Target, UPF0235 protein C0608_04905 from a Deltaproteobacteria bacterium: MPALPPWLTSSPDGLLLSIWAKPRASRTKLAGERDGALAVALAAPPVDGEANAELVKFFSKLLGTPKKNISVAKGATGRSKTLLISGVSEEEALKILTAY

Starting binder, a nanobody numbered sequentially along its chain: QVQLVESGGGSVQAGGSLRLSCAASGNTDSINSMGWFRQAPGKEREGVAALFVPLEKAYYADSVKGRFTVSLDNAKNTVYLQMNSLKPEDTALYYCAAVRYGRLDELLRPEEYQYWGQGTQVTVSA

In silico complex, binder last:
Amino acid sequence: MPALPPWLTSSPDGLLLSIWAKPRASRTKLAGERDGALAVALAAPPVDGEANAELVKFFSKLLGTPKKNISVAKGATGRSKTLLISGVSEEEALKILTAY
Amino acid sequence: QVQLVESGGGSVQAGGSLRLSCAASGNTDSINSMGWFRQAPGKEREGVAALFVPLEKAYYADSVKGRFTVSLDNAKNTVYLQMNSLKPEDTALYYCAAVRYGRLDELLRPEEYQYWGQGTQVTVSA
């Protein structure tokens, strides 16, 4: 098994995805890496609740798992966030998150 | 539910072009993939082109690479298939399809898709 990138960790409760969020984008998209986190441009204002909701919506669609399977485990306020994601295998998530 | 309506089919001479449209309506929020399929008489339905929407990544059957382009207008919930350099073997009934939570490397498989349009005929004469 190849080594996981620093922004993706497997745990008993699901996958942990480290995110650096950049609000006020025209559209939400993956934007590379920053300081070992997956950088994400967000089509949301810099309001924590709206940014978190946009992240959950985006990753639900991207990884093919319902929104209820995604939560903000760390960093509900601030740009550095960790998502907990279930219903997606490590292999499938890595394939998708490195295909852009 | 999701409704898909294709348009743009017709008859054209070999070497010509056609642009198919597929308008999606209904609950499209979680649709992450849309594709074009075709079925010629006596043959099984086959994948032509598909789009994985969140990454805007397109996949093509080998037989159409370089000639066909799939694209999306998010504002209109409409996916397009631009078909250039058409050949008689492209003659078929063309279907638009959509799926919630499609898997990245299976998007040209008809079995992956939940919602289907009624089809639009493309006829290419020699």

The target site combined helical residues, including hydrophobic Leu62 and Ile96 and charged Lys61, Glu92 and Lys95, with loop residues such as Arg27 and Gly64. Nothing was measured experimentally; all structures and binding effects were computational predictions. Every mutation was made in the binder, starting from the running best.

## Mutant 1

In p.Glu56Arg + p.Arg103His, the old CDR2 glutamate had formed a salt bridge with target Arg27, and the CDR3 arginine had grazed target Glu92. The model indicated greatly impaired binding, with no dependable pose. Arginine facing Arg27 may have been repelled, though neither mutation was isolated.

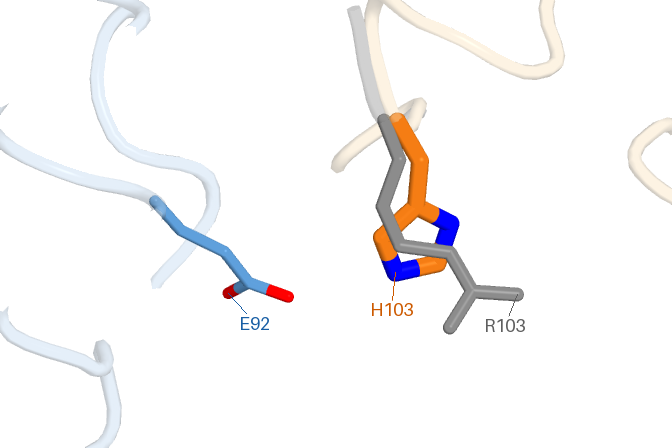
p.Arg103His overlaid on the earlier pose near Glu92, with the old side chain gray, the new orange and target residues blue. Throughout, dashed lines are the polar contacts of just the one model drawn; the description keeps to bonds found in a majority of the models.

## Mutant 2

In p.Asn32Gln + p.Leu55Pro, CDR1 Asn32 had lain against target Lys61 and hydrogen-bonded to its backbone, while CDR2 Leu55 had contacted target Leu30, Leu62 and Tyr100. The pair was a large predicted downgrade, and docking became uncertain. A longer amide might have misplaced the bond, or proline might have sacrificed hydrophobic contact.

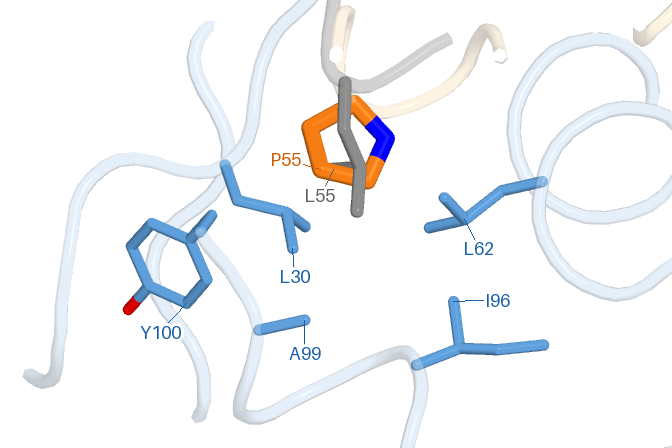
p.Leu55Pro overlaid on the earlier pose, with target Leu30, Leu62 and Tyr100.

## Mutant 3

Alone, p.Glu56Ala removed the carboxylate paired with target Arg27. Given this mutation, the binder was expected to bind worse, and it could not be placed reliably. The salt bridge probably helped anchor CDR2.

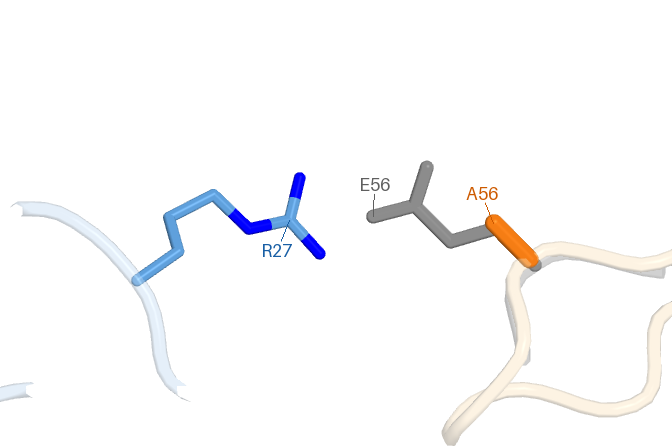
p.Glu56Ala beside target Arg27.

## Mutant 4

The mutation p.Tyr101Asn replaced a CDR3 ring resting on target Gly64 and Thr65. Computed binding improved, and this became the running best. Asn101 retained the Gly64 contact and binder Arg103 settled against target Glu92, although binder Asp29 lost its backbone hydrogen bond to target Lys61. The smaller side chain may have let CDR3 sit closer.

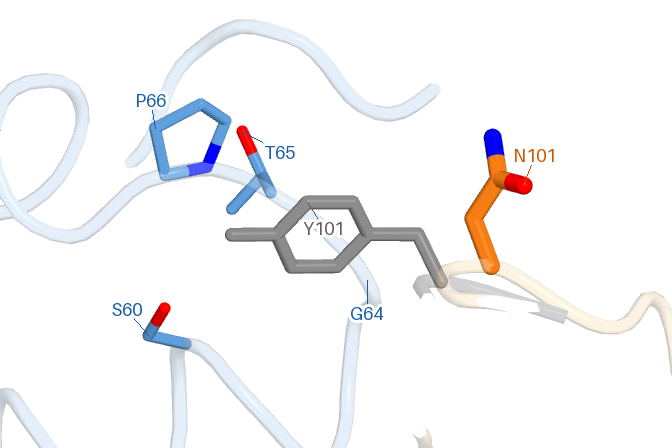
p.Tyr101Asn with target Gly64, Thr65 and Pro66.

## Mutant 5

With p.Arg103Leu, a hydrophobic side chain replaced the arginine now lying against target Glu92. This was a severe predicted setback, leaving no trustworthy pose. Leucine presumably lacked the reach and positive charge that suited an acidic neighbor.

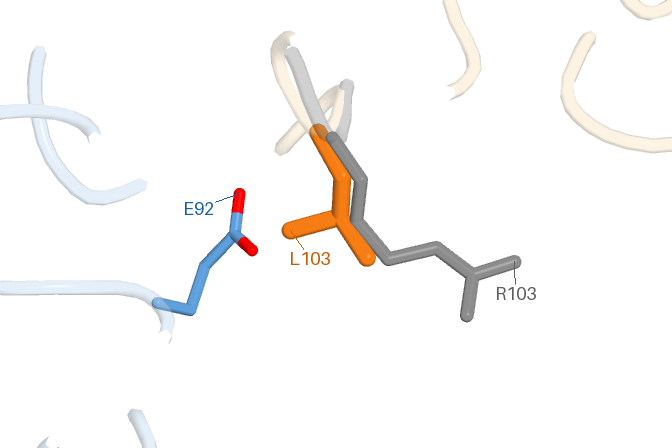
p.Arg103Leu overlaid on the earlier pose near target Glu92.

## Mutant 6

The mutation p.Asp105Leu altered the CDR3 aspartate salt-bridged to target Lys95. With leucine there, the binder was predicted to bind far worse, and its placement was unresolved. Losing the charge pair was the likely cause.

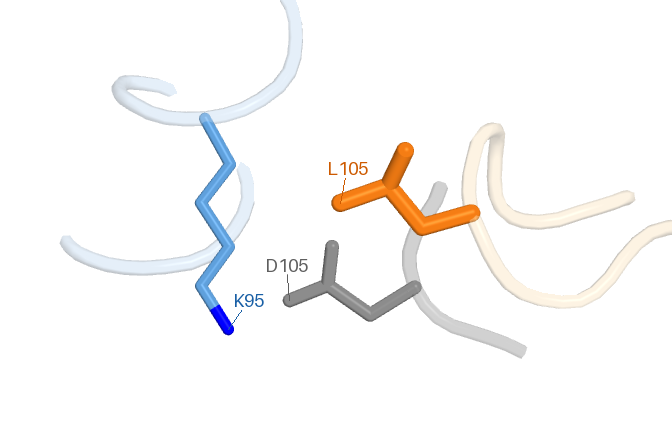
p.Asp105Leu beside target Lys95.

## Mutant 7

In p.Ile31Val + p.Lys57Tyr, CDR1 Ile31 had brushed target Lys61, and CDR2 Lys57 had rested on target Ala99. The model reported impaired binding. Val31 still brushed Lys61, and Tyr57 kept the Ala99 contact while adding a hydrogen bond to its backbone, but binder Leu55 lost touch with Ala99. The ring may have displaced that leucine, though the two mutations were not separated.

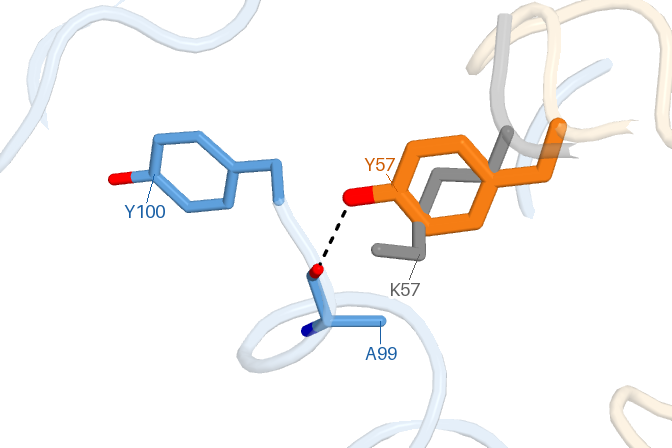
p.Lys57Tyr with target Ala99 and Tyr100.

## Mutant 8

The mutation p.Val53Ala trimmed a CDR2 residue in marginal contact with target Lys61. It counted as a predicted downgrade. Ala53 made no persistent target contact. So small a loss hardly explained the result; valine may have supported the loop's shape.

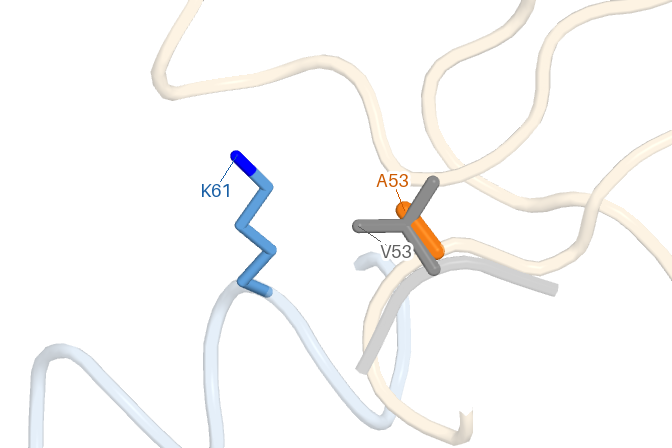
p.Val53Ala near target Lys61.

## Mutant 9

In p.Asn32Glu + p.Arg103Tyr, the old residues had supplied the hydrogen bond to the backbone of target Lys61 and the contact with target Glu92, respectively. So altered, the binder was expected to bind much more weakly, and no convincing pose emerged. Glutamate cannot normally donate a hydrogen bond, and tyrosine lacks positive charge; either could have mattered.

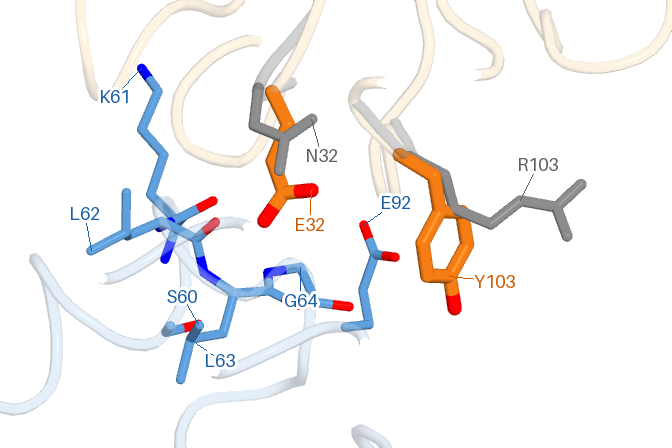
p.Asn32Glu + p.Arg103Tyr overlaid on the earlier pose, with target Lys61 and Glu92.

## Mutant 10

The pair p.Asn32Met + p.Val53Glu changed two neighbors of target Lys61, one hydrogen-bonded to it and the other only skimming it. Modelled binding fell sharply, and the complex was poorly defined. Methionine had no amide to offer, and glutamate may have been awkward to accommodate within CDR2.

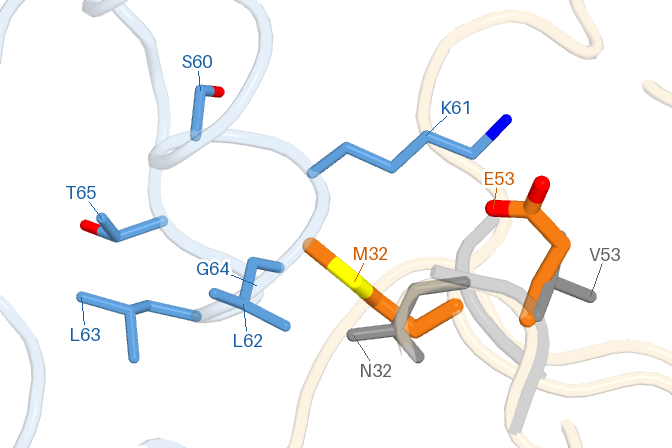
p.Asn32Met + p.Val53Glu overlaid on the earlier pose, with target Ser60 through Thr65.

## Mutant 11

In p.Pro54Trp + p.Asp105Gln, CDR2 Pro54 had nestled against target Lys61 and Leu62, and Asp105 had paired with target Lys95. This was a major predicted downgrade, with docking left in doubt. Tryptophan may have crowded the helix, while neutral glutamine could not preserve a salt bridge.

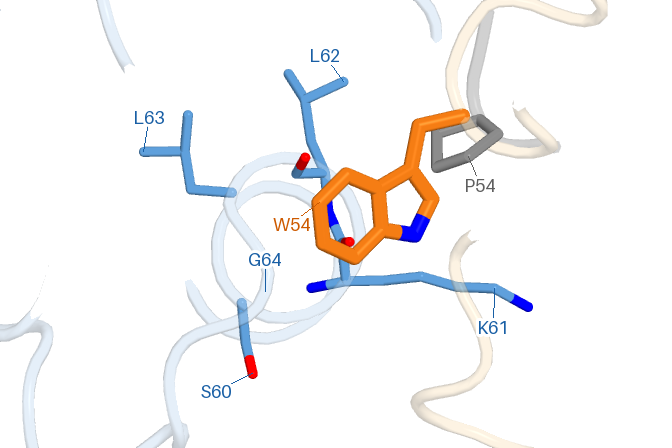
p.Pro54Trp overlaid on the earlier pose, with target Lys61 and Leu62.

## Mutant 12

The pair p.Pro54Phe + p.Arg103Asn replaced the proline on target Lys61 and Leu62 and the arginine on target Glu92. The resulting binder was predicted to bind far worse and had no reliable placement. A ring might again have been too bulky, but the loss of Arg103 could have sufficed.

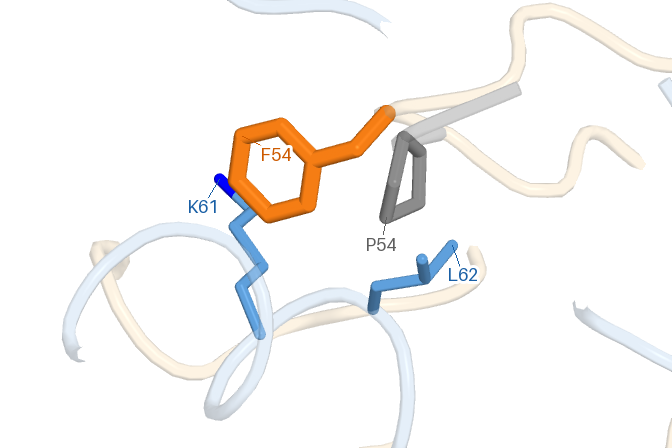
p.Pro54Phe with target Lys61 and Leu62.

## Mutant 13

The mutation p.Ile31Asp put a charge where isoleucine had lightly touched target Lys61. The model showed essentially unaltered binding, and the running best stood. Asp31 touched the lysine just as lightly, suggesting a peripheral position that gained little from an opposite charge.

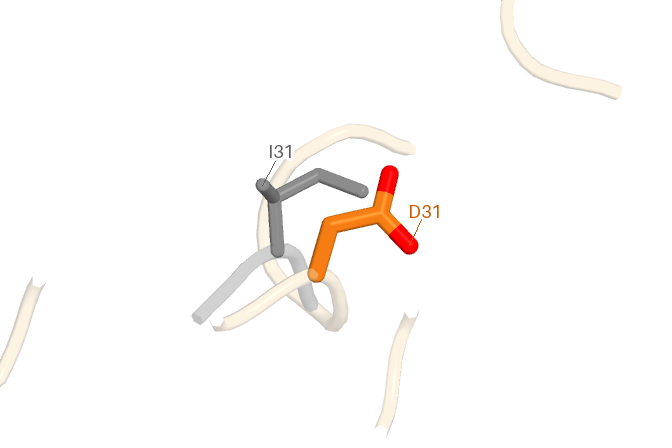
p.Ile31Asp, with no target residue near enough to be drawn.

## Mutant 14

In p.Leu104Met + p.Asp105Glu, CDR3 Leu104 had pressed against target Ile96 and hydrogen-bonded through its backbone to target Glu92, while Asp105 had paired with target Lys95. The combination was a steep predicted downgrade, without a credible pose. Both mutations conserved chemical character, so shape or length probably mattered at one or both positions.

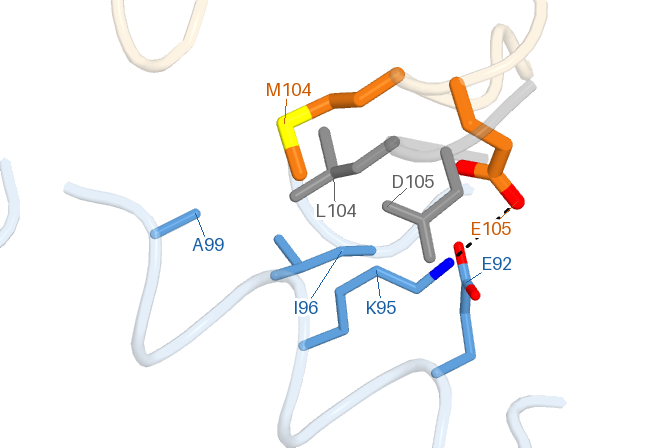
p.Leu104Met + p.Asp105Glu with target Glu92, Lys95 and Ile96.

## Mutant 15

The pair p.Ile31Tyr + p.Leu104Gln changed the isoleucine at the fringe of target Lys61 and the leucine engaging target Glu92 and Ile96. With both, the binder was expected to bind much worse, and its orientation was uncertain. Polar glutamine against Ile96 was the likelier cause, since position 31 had tolerated aspartate, though tyrosine's bulk could have contributed.

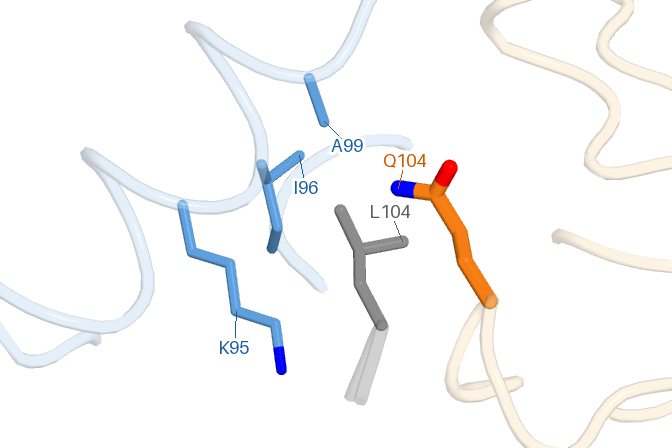
p.Leu104Gln with target Lys95, Ile96 and Ala99.

## Mutant 16

In p.Met34Val + p.Arg100Asn, CDR1 Met34 had made no lasting target contact, and CDR3 Arg100 had skimmed target Gly64 and Pro66. The model indicated improved binding, and both mutations entered the running best. Val34 stayed off the target, Asn100 grazed only Gly64, and binder Asp29 regained its backbone hydrogen bond to target Lys61. The loops may have settled more favorably, but neither mutation could be credited alone.

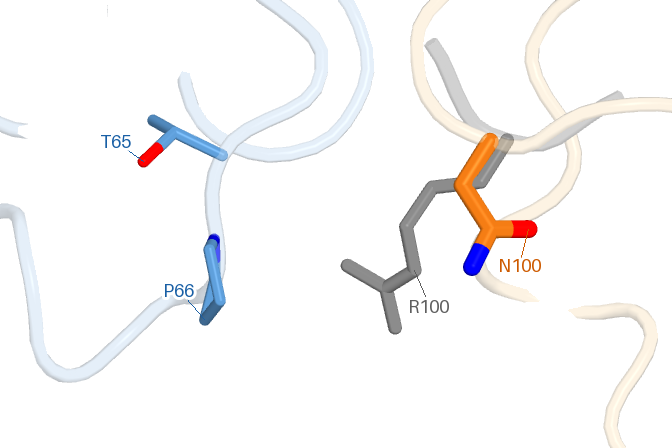
p.Arg100Asn with target Thr65 and Pro66.

## Mutant 17

The mutation p.Gly102Met added a side chain to a CDR3 glycine in faint contact with target Glu92. It was a large predicted downgrade, and no pose could be trusted. The contacts offered little explanation; the loop may have needed glycine's flexibility or small size.

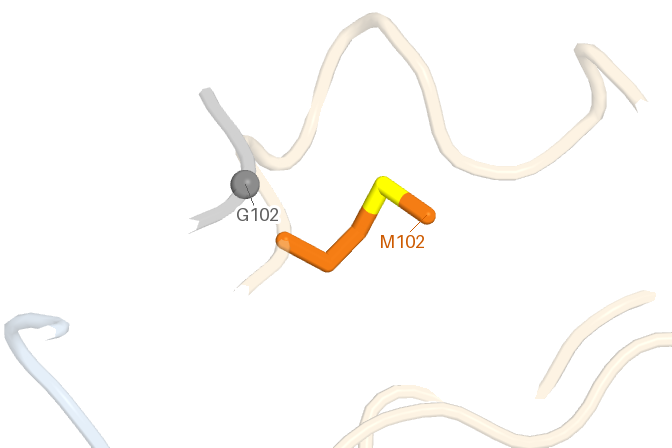
p.Gly102Met, with no target residue within drawing range.

## What the target wanted

The overall best was mutant 16, carrying p.Met34Val + p.Arg100Asn + p.Tyr101Asn. It was predicted to bind far better than the starting nanobody, with moderate confidence in its interface.

Final sequence: QVQLVESGGGSVQAGGSLRLSCAASGNTDSINSVGWFRQAPGKEREGVAALFVPLEKAYYADSVKGRFTVSLDNAKNTVYLQMNSLKPEDTALYYCAAVNNGRLDELLRPEEYQYWGQGTQVTVSA

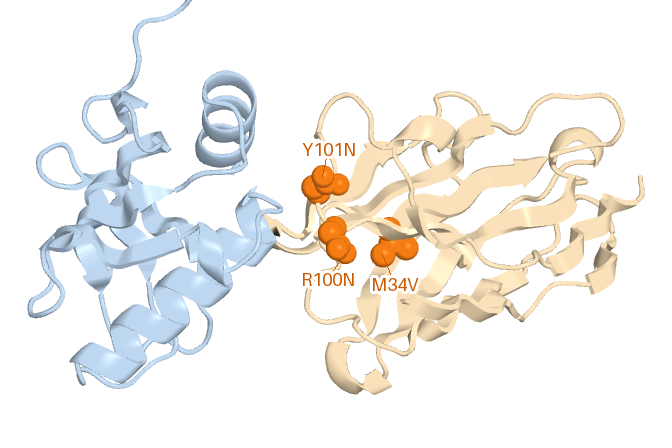
The final complex, with the target pale blue, the binder pale orange and the mutated side chains as orange spheres.

The predictions favored a hydrophobic center flanked by matched charges. Binder Phe52, Pro54, Leu55 and Leu104 together covered target Leu62, Ile96 and Ala99. Around them, the binder was best served by acids at 56 and 105, facing target Arg27 and Lys95, and by arginine at 103, facing target Glu92. Binder Asn32 and the backbone of Asp29 hydrogen-bonded to target Lys61, while beside target Gly64 a compact asparagine at 101 was preferred to tyrosine.

The predictions argued against removing those charges, shrinking binder Val53 or replacing binder Gly102 with a long side chain. Mutations at binder positions 32, 54, 55 and 104 also looked risky, although they were tested only in pairs. The modelled gains came from the margins of the interface and left its central side chains intact.